The target is a transcriptional regulator from Cupriavidus.

Target sequence: MEDQTPAEEPGAEDMDPAVAGILQVLWTASQETDGKRWSLARISKRAGVQMSVLRRVLTQLEQLELAETTMDEEGRGTAHLTEEGEALCAELFDGQASQLTRH

Starting minibinder sequence: SKLSKAELFIKLMKYQKEFDELEEELPPEVKIIDRYEWEDEEEEEEDEELKKKIFRAFEKLDRFYKERTRRILEEIMNQ

A model of the two together, with the target as the first chain:
């Protein structure tokens, strides 16, 4: 079974808007301060996604060690990118940013 | 397989519409997660029954997605 067709590379334009928004918020948090301070509620609000969708995407990222989350009994928690998650976001978003920046 | 974790995630993103359809199969008590007003501030919910419902909803949602994600990742890695 060889149906490994050359799939279009996922970029910001081809990505599910919810996934792209969540990754972009996590990437922003990692760049501004220490990303350990962003709550799931703040991430959900900034990404414009429902909490259930955020939790789904975070679960997927966590299983691949691209993000880490903390969660208490009340569903309060934080999330941040791992080093590998930062590398993924850099590939996804710096391609656009490097086109616009001098750096 | 020798796909990196980032490559696995990129392939997993192709299944987001499938996950959207699966979300419709979730029990209605999980919908409380999306109806609850989440605040940026650290404000503790005082209704103990509501807190239990929210916690259990997260447990069900988390288990559901972890199981489905694991199966899809295995399928991807076996290609």
């Amino acid at each position: 079974m060889e149906d490994q067709t050359p799939a279009e590379e996922p970029g910001a334009e081809d990505m599910d808007p919810a996934v792209a928004g969540i990754l972009q918020v996590l990437w922003t948090a990692s760049q501004e301060t220490d990303g350990k301070r962003w709550s799931l509620a703040r991430i959900s609000k900034r990404a414009g996604v429902q909490m259930s969708v955020l939790r789904r995407v975070l679960t997927q990222l966590e299983q691949l060690e691209l993000a880490e989350t903390t969660m208490d009994e009340e569903g309060r928690g934080t999330a941040h990118l791992t080093e590998e998650g930062e590398a993924l976001c850099a590939e996804l978003f710096d391609g656009q940013a490097s086109q616009l920046t001098r750096h | 397989s020798k796909l990196s974790k980032a490559e696995l995630f990129i392939k997993l993103m192709k299944y987001q519409k499938e996950f959207d359809e699966l979300e419709e199969e979730l029990p209605p008590e999980v919908k409380i997660i999306d109806r609850y007003e989440w605040e940026d501030e650290e404000e503790e919910e005082e209704d103990e029954e509501l807190k239990k419902k929210i916690f259990r909803a997260f447990e069900k949602l988390d288990r559901f997605y972890k199981e489905r994600t694991r199966r899809i990742l295995e399928e991807i890695m076996n290609q």

Every structure and binding effect described here is predicted by computation, not measured.

## Trial 1: Positions 5, 11, 16 and 65

The starting design is the first reference, and substitutions carry forward only when they improve on the reference. The binder receives valine in place of Lys5, asparagine in place of Lys11, threonine in place of Gln16 and glutamine in place of Tyr65. Lys5 forms a salt bridge with target Glu65, Gln16 hydrogen-bonds to target Arg56 and Gln60, Tyr65 lies against target Arg56 and Thr59, and Lys11 has no regular partner.

These substitutions are expected to lower affinity sharply. No reliable binding arrangement emerges, so the loss cannot be traced to particular contacts.

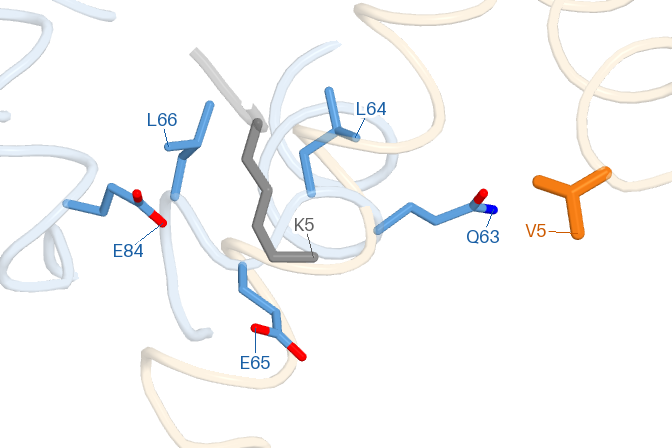
Valine (orange) in place of binder Lys5 (gray), overlaid on the reference pose near target Leu64 and Glu65 (blue). Each close-up shows one of several predicted models, with close polar atoms joined by dashes; a bond that most other predictions lack is treated as absent in the text.

## Trial 2: Position 38

The binder takes tyrosine in place of Trp38, a loop residue resting on target Ala41 and Met51. When it is introduced, the modelled complex is about as tight as before. Tyrosine keeps both contacts and adds a backbone hydrogen bond to target Lys45, suggesting that a smaller aromatic ring suffices.

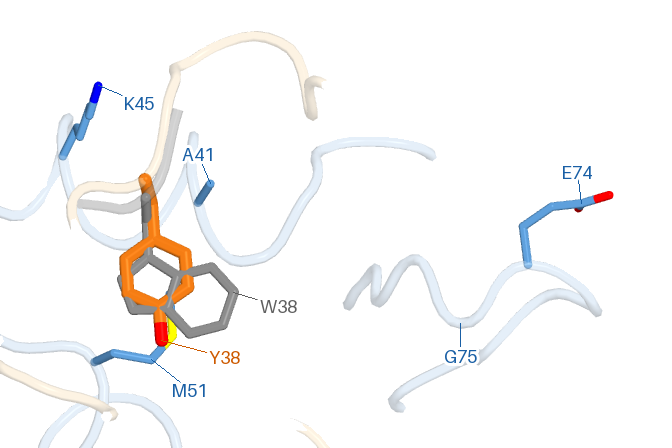
Tyrosine in place of binder Trp38, with target Ala41, Lys45 and Met51.

## Trial 3: Position 58

Alanine goes in place of Phe58, which touches target Met51 and Arg55 from the binder's third helix. Upon this substitution, the complex is predicted to form more readily, and the variant becomes the reference. Ala58 only grazes target Arg55, while binder Tyr65 gains contact with that arginine. Removing the bulky ring may let its neighbours settle better.

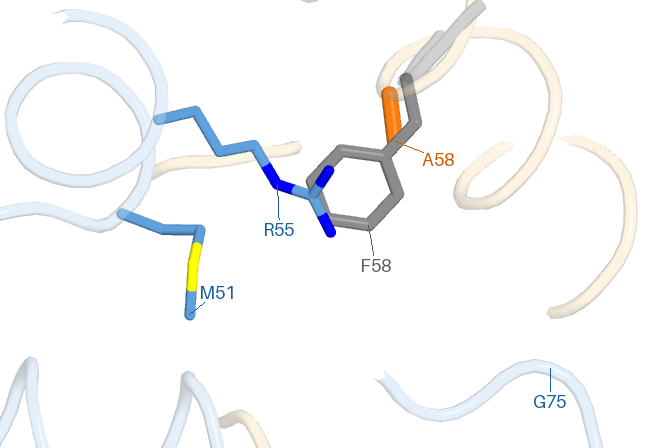
Alanine in place of binder Phe58, with target Met51, Arg55 and Gly75.

## Trial 4: Position 37

This trial puts alanine in place of Glu37, a binder loop residue with no lasting target contact. The computed outcome is a less stable complex. Alanine has no partner either, but binder Trp38 loses target Ala41 and Met51, and binder Asp34 fits less closely against target Ser52. Glu37 may therefore help hold the loop in shape.

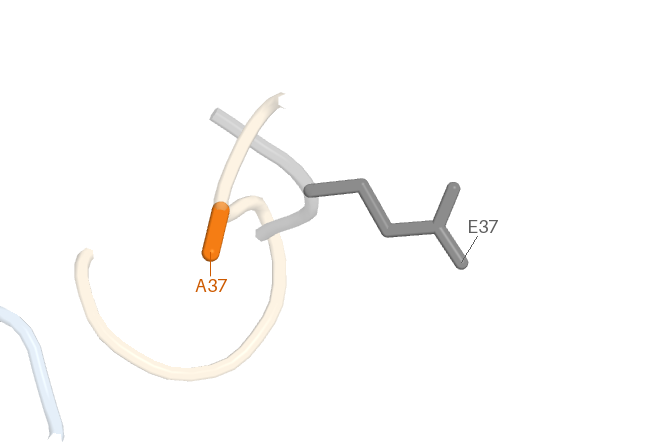
Alanine in place of binder Glu37, with no target residue near enough to draw.

## Trial 5: Position 10

The binder carries leucine in place of Ile10, which touches target Pro10 in the reference. The substitution is expected to leave affinity essentially intact. Leucine makes no consistent contact, so the one with Pro10 probably matters little. Elsewhere, binder Trp38 gains a backbone hydrogen bond to target Lys45.

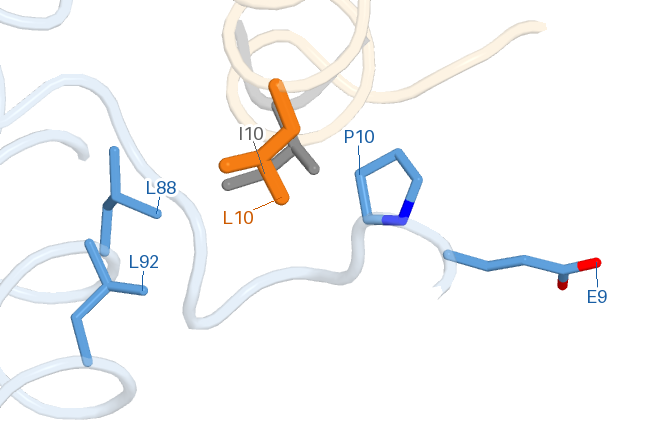
Leucine in place of binder Ile10, with target Pro10, Leu88 and Leu92.

## Trial 6: Position 13

Tyrosine goes in place of Met13, which meets target Met15 and Val19 from the binder's first helix. With this substitution, the predicted complex is weaker. Tyrosine keeps both partners and hydrogen-bonds to the backbone of target Asp16, so the contacts do not explain the loss. A flexible side chain may fit here better than a rigid ring.

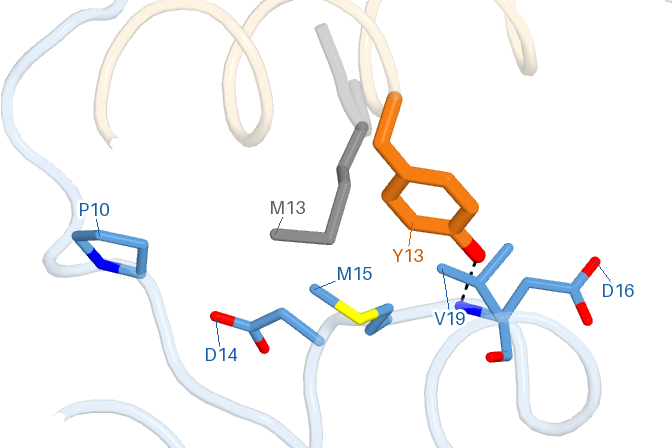
Tyrosine in place of binder Met13, with target Met15, Asp16 and Val19.

## Trial 7: Positions 13, 14, 44 and 73

The binder receives phenylalanine in place of Met13, methionine in place of Lys14, tyrosine in place of Glu44 and glutamate in place of Leu73. Met13 touches target Met15 and Val19, Lys14 target Pro10, and Leu73 target Leu64; Glu44 has no regular partner.

The complex is predicted to form less readily. Of the new residues, only Glu73 even brushes the target, at Gln63. The binder shifts, and its Lys5 loses the salt bridge to target Glu65. A charge beside a hydrophobic patch and another ring at position 13 are both plausible causes.

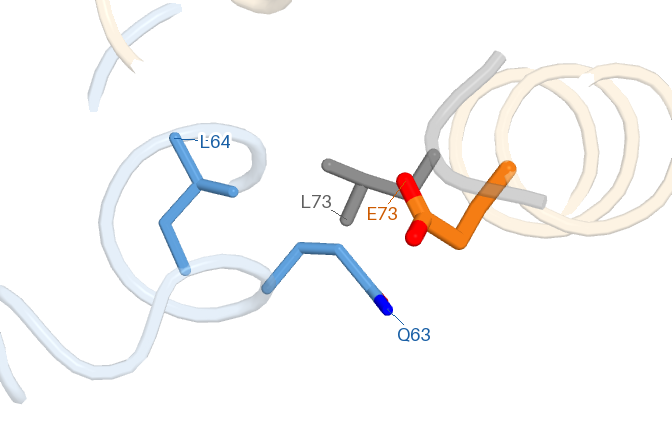
Glutamate in place of binder Leu73, with target Gln63 and Leu64.

## Trial 8: Positions 16, 39, 44 and 62

Here the binder has phenylalanine in place of Gln16, aspartate in place of Glu39, glutamine in place of Glu44 and glutamate in place of Asp62. Gln16 hydrogen-bonds to target Arg56 and Gln60, Asp62 pairs with target Arg55, Glu39 grazes target Ala41, and Glu44 is unengaged.

The set destabilizes the modelled complex. Phe16 lies against target Val19 and Arg56 without hydrogen bonds, binder Glu62 trades the salt bridge for a like charge near the target's own Glu62, and Asp39 has no partner. These polar losses probably outweigh a new hydrogen bond from Gln44 to target Glu74.

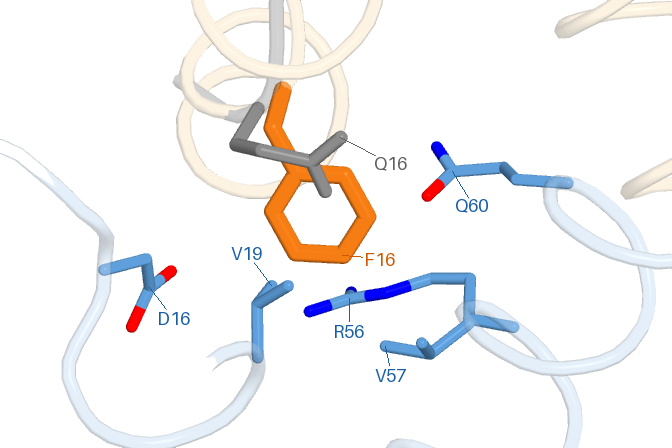
Phenylalanine in place of binder Gln16, with target Val19, Arg56 and Gln60.

## Trial 9: Positions 2, 5, 10 and 66

The binder takes asparagine in place of Lys2, arginine in place of Lys5, phenylalanine in place of Ile10 and leucine in place of Lys66. Lys2 has no regular partner, Lys5 meets target Leu64 and Glu65, Ile10 target Pro10, and Lys66 target Thr59 and Gln63.

These substitutions are expected to raise affinity, and all four join Ala58 in the reference. Arg5 keeps the salt bridge, hydrogen-bonds to the backbone of target Leu64 and reaches target Leu66 and Glu84. Phe10 covers target Leu88 and Leu92, binder Leu66 rests on target Thr59 and Gln63, and Asn2 stays free. Binder Phe9 also gains target Met15 and Leu23. Broader hydrophobic burial probably helps, though no single substitution can be credited.

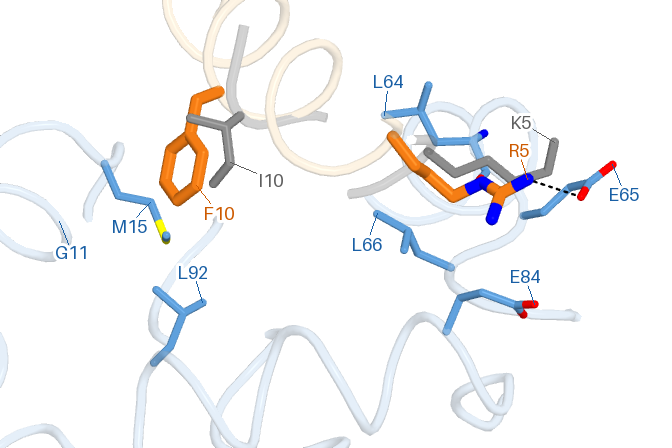
Arginine in place of binder Lys5 and phenylalanine in place of Ile10, with target Leu64, Glu65, Glu84 and Leu92.

## Trial 10: Positions 16, 44, 62 and 66

The binder carries leucine in place of Gln16, tyrosine in place of Glu44, asparagine in place of Asp62 and phenylalanine in place of Leu66. Gln16 bonds to target Arg56 and Gln60, Glu44 sits near target Glu74, Asp62 pairs with target Arg55, and Leu66 touches target Thr59 and Gln63.

When these are introduced, the predicted complex is far weaker. Phe66 keeps its partners, but Leu16 retains only target Val19, Asn62 forms no salt bridge and Tyr44 is unengaged. Binder Glu23 also loses its salt bridge to target Arg56. Disrupted bonding around the two arginines is the likely cost.

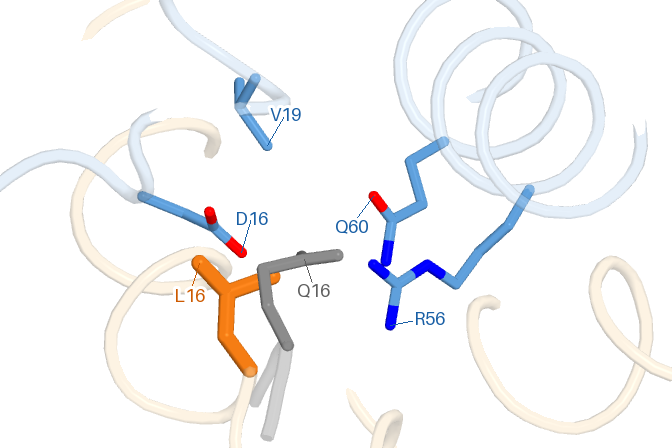
Leucine in place of binder Gln16, with target Val19, Arg56 and Gln60.

## Trial 11: Position 34

Leucine goes in place of Asp34 in the binder's second helix. The aspartate touches target Gln50 and hydrogen-bonds to the backbone of target Met51 and Ser52 and to the serine's side chain. Upon substitution, the complex is predicted to form less readily. Leucine only skims Gln50 and Ser52, and its inability to accept those hydrogen bonds probably explains the loss.

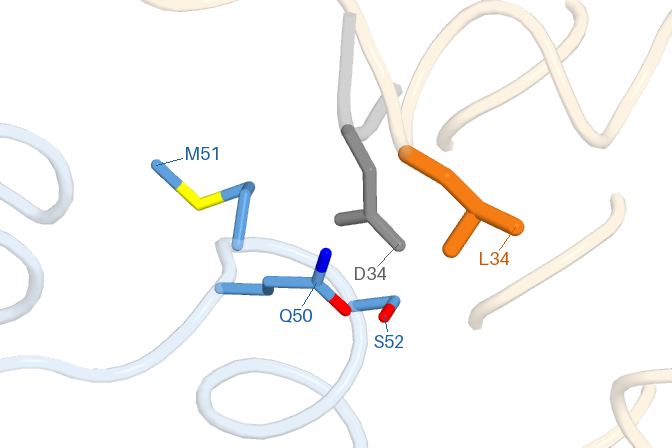
Leucine in place of binder Asp34, with target Gln50, Met51 and Ser52.

## Trial 12: Position 41

The binder loop takes arginine in place of Glu41, which lightly touches target Arg76. The computed outcome is an essentially unchanged complex. Arg41 finds no lasting partner, suggesting that this position is too peripheral for its charge to matter much.

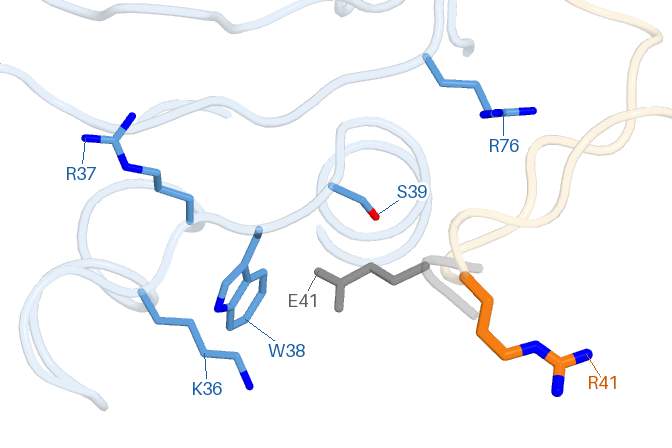
Arginine in place of binder Glu41, with target Lys36, Arg37 and Arg76.

## Trial 13: Positions 19, 34, 41 and 73

The binder receives glutamate in place of both Phe19 and Asp34, arginine in place of Glu41 and asparagine in place of Leu73. Phe19 rests on target Arg56, Asp34 bonds to target Met51 and Ser52, Glu41 grazes target Arg76, and Leu73 touches target Leu64.

Together they are expected to lower affinity greatly. Glu19 still meets target Arg56, Glu34 keeps the hydrogen bonds, and Arg41 is again free. However, Asn73 and binder Arg5 both lose target Leu64. Loosening that patch may contribute, but only Arg41 has been tried alone, with little effect.

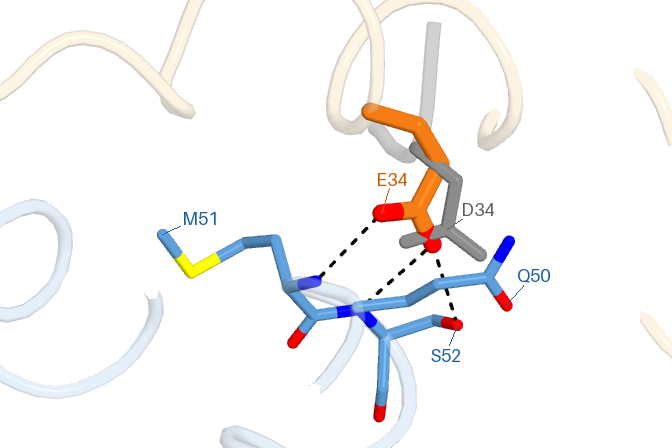
Glutamate in place of binder Asp34, with target Gln50, Met51 and Ser52.

## Trial 14: Position 38

This trial puts arginine in place of binder Trp38, which lies on target Ala41 and Met51. When it is introduced, the modelled complex is weaker. Arginine leaves both partners and only brushes target Ser44 and Lys45. Since tyrosine is tolerated, this nonpolar spot seems to prefer a ring to a positive charge.

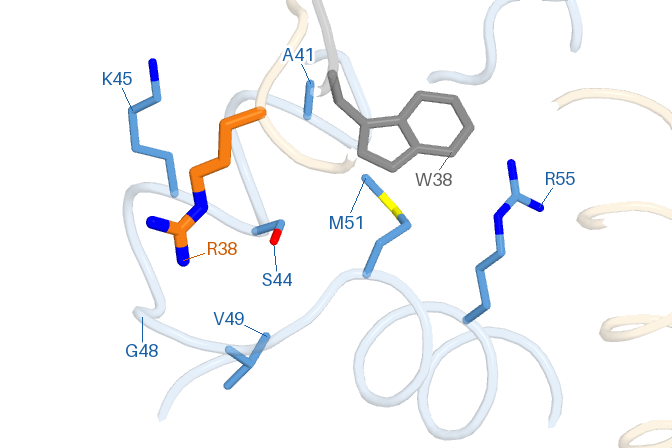
Arginine in place of binder Trp38, with target Ala41, Ser44, Lys45 and Met51.

## Trial 15: Position 55

Lysine goes in place of Phe55, which meets target Glu74 and Gly75 from the binder's third helix. Upon this substitution, the complex is predicted to form about as readily. Lysine makes no persistent contact, so the ring's contacts appear dispensable.

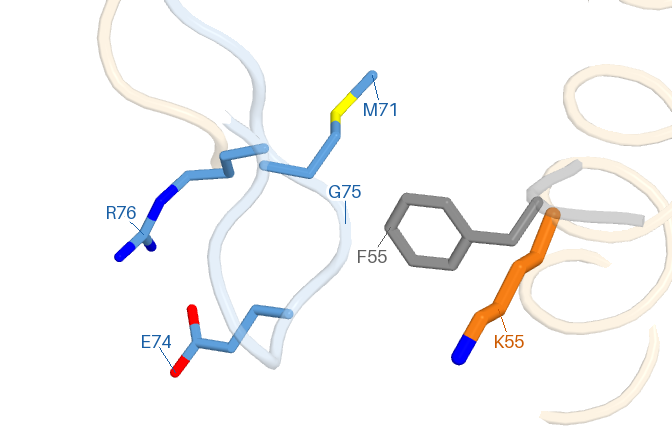
Lysine in place of binder Phe55, with target Glu74 and Gly75.

## Trial 16: Positions 9, 17, 19 and 55

The binder has glutamate in place of Phe9, phenylalanine in place of Lys17, tyrosine in place of Phe19 and tryptophan in place of Phe55. Phe9 sits among target Met15, Val19, Leu23, Leu61, Leu64, Leu66 and Leu88. Lys17 is free, Phe19 touches target Arg56, and Phe55 target Glu74 and Gly75.

The computed outcome is a strongly destabilized complex, with no dependable binding arrangement. A charge in the hydrophobic pocket of Phe9 is the likeliest cause, although that substitution is not tested alone.

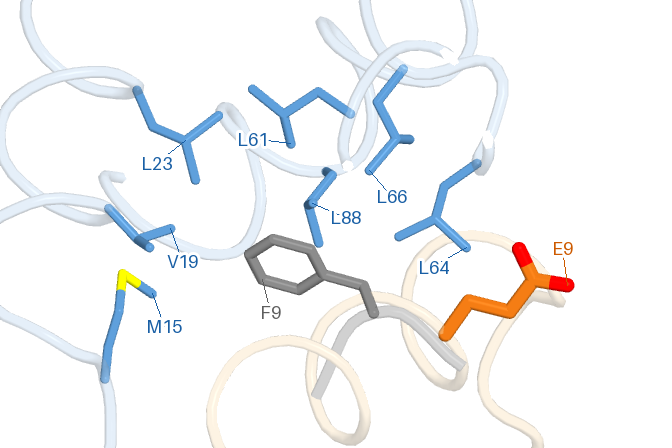
Glutamate in place of binder Phe9, with target Val19, Leu61, Leu64 and Leu88.

## Trial 17: Position 34

The binder takes threonine in place of Asp34, the hydrogen-bond partner of target Met51 and Ser52. The substitution is expected to lower affinity. Threonine loses those bonds and just reaches target Gln50. Polarity alone seems insufficient, since among the residues tried only aspartate and glutamate make the bonds.

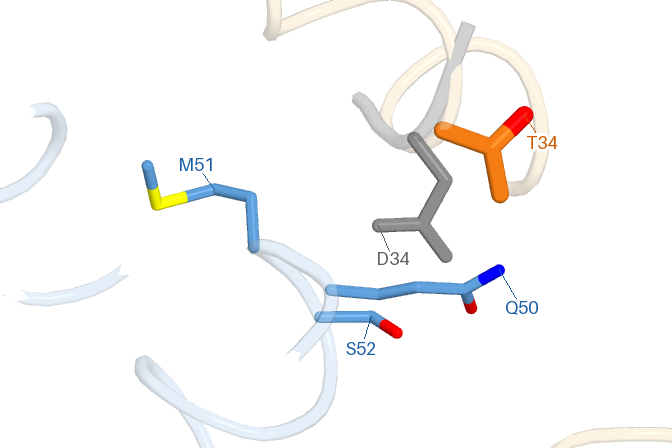
Threonine in place of binder Asp34, with target Gln50, Met51 and Ser52.

## Trial 18: Positions 23, 38, 39 and 73

The binder carries aspartate in place of Glu23, arginine in place of both Trp38 and Glu39, and isoleucine in place of Leu73. Glu23 pairs with target Arg56, Trp38 covers target Ala41 and Met51, Glu39 grazes target Ala41 and Arg76, and Leu73 touches target Leu64.

With these substitutions, the predicted complex is weaker. Asp23 keeps the salt bridge, while Arg38 leaves target Ala41, hydrogen-bonds to target Ser44 and touches target Lys45 and Met51. Arg39 is free, and Ile73 hardly reaches the target. Arg38, unfavorable alone, probably contributes.

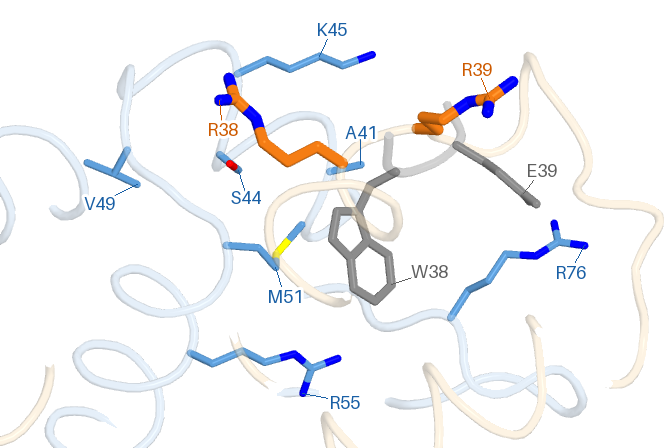
Arginine in place of binder Trp38 and Glu39, with target Ala41, Ser44, Lys45 and Met51.

## The resulting design

The best predicted design is the reference from trial 9, with Asn2, Arg5, Phe10, Ala58 and Leu66.

Final sequence: SNLSRAELFFKLMKYQKEFDELEEELPPEVKIIDRYEWEDEEEEEEDEELKKKIFRAAEKLDRFYLERTRRILEEIMNQ

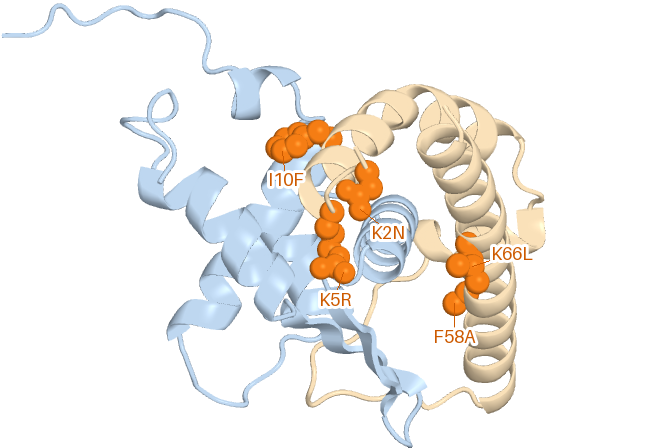
The final complex, with the target pale blue, the binder pale orange and the substituted side chains as orange spheres.

The predictions favor hydrophobic coverage of the target's leucine-rich surface, with binder Phe9 at the centre and Phe10, Met13 and Leu73 around it. Binder Arg5 borders this patch and pairs with target Glu65, though Arg5 and Phe10 are supported only as part of a group. Around target Arg55, Arg56 and Gln60, they favor a hydrogen-bonding glutamine at binder position 16 and acidic side chains at 20, 23 and 62. Near target Met51, they favor aspartate at binder position 34, an aromatic ring at 38 and a small residue at 58, with Glu37 retained in the loop.

Binder positions 41 and 55 tolerate the substitutions tried. The predictions disfavor tyrosine at 13, leucine or threonine at 34, alanine at 37 and arginine at 38. On the less direct evidence of combined substitutions, they also disfavor a charge at 9, polar residues at 73 and nonpolar residues at 16.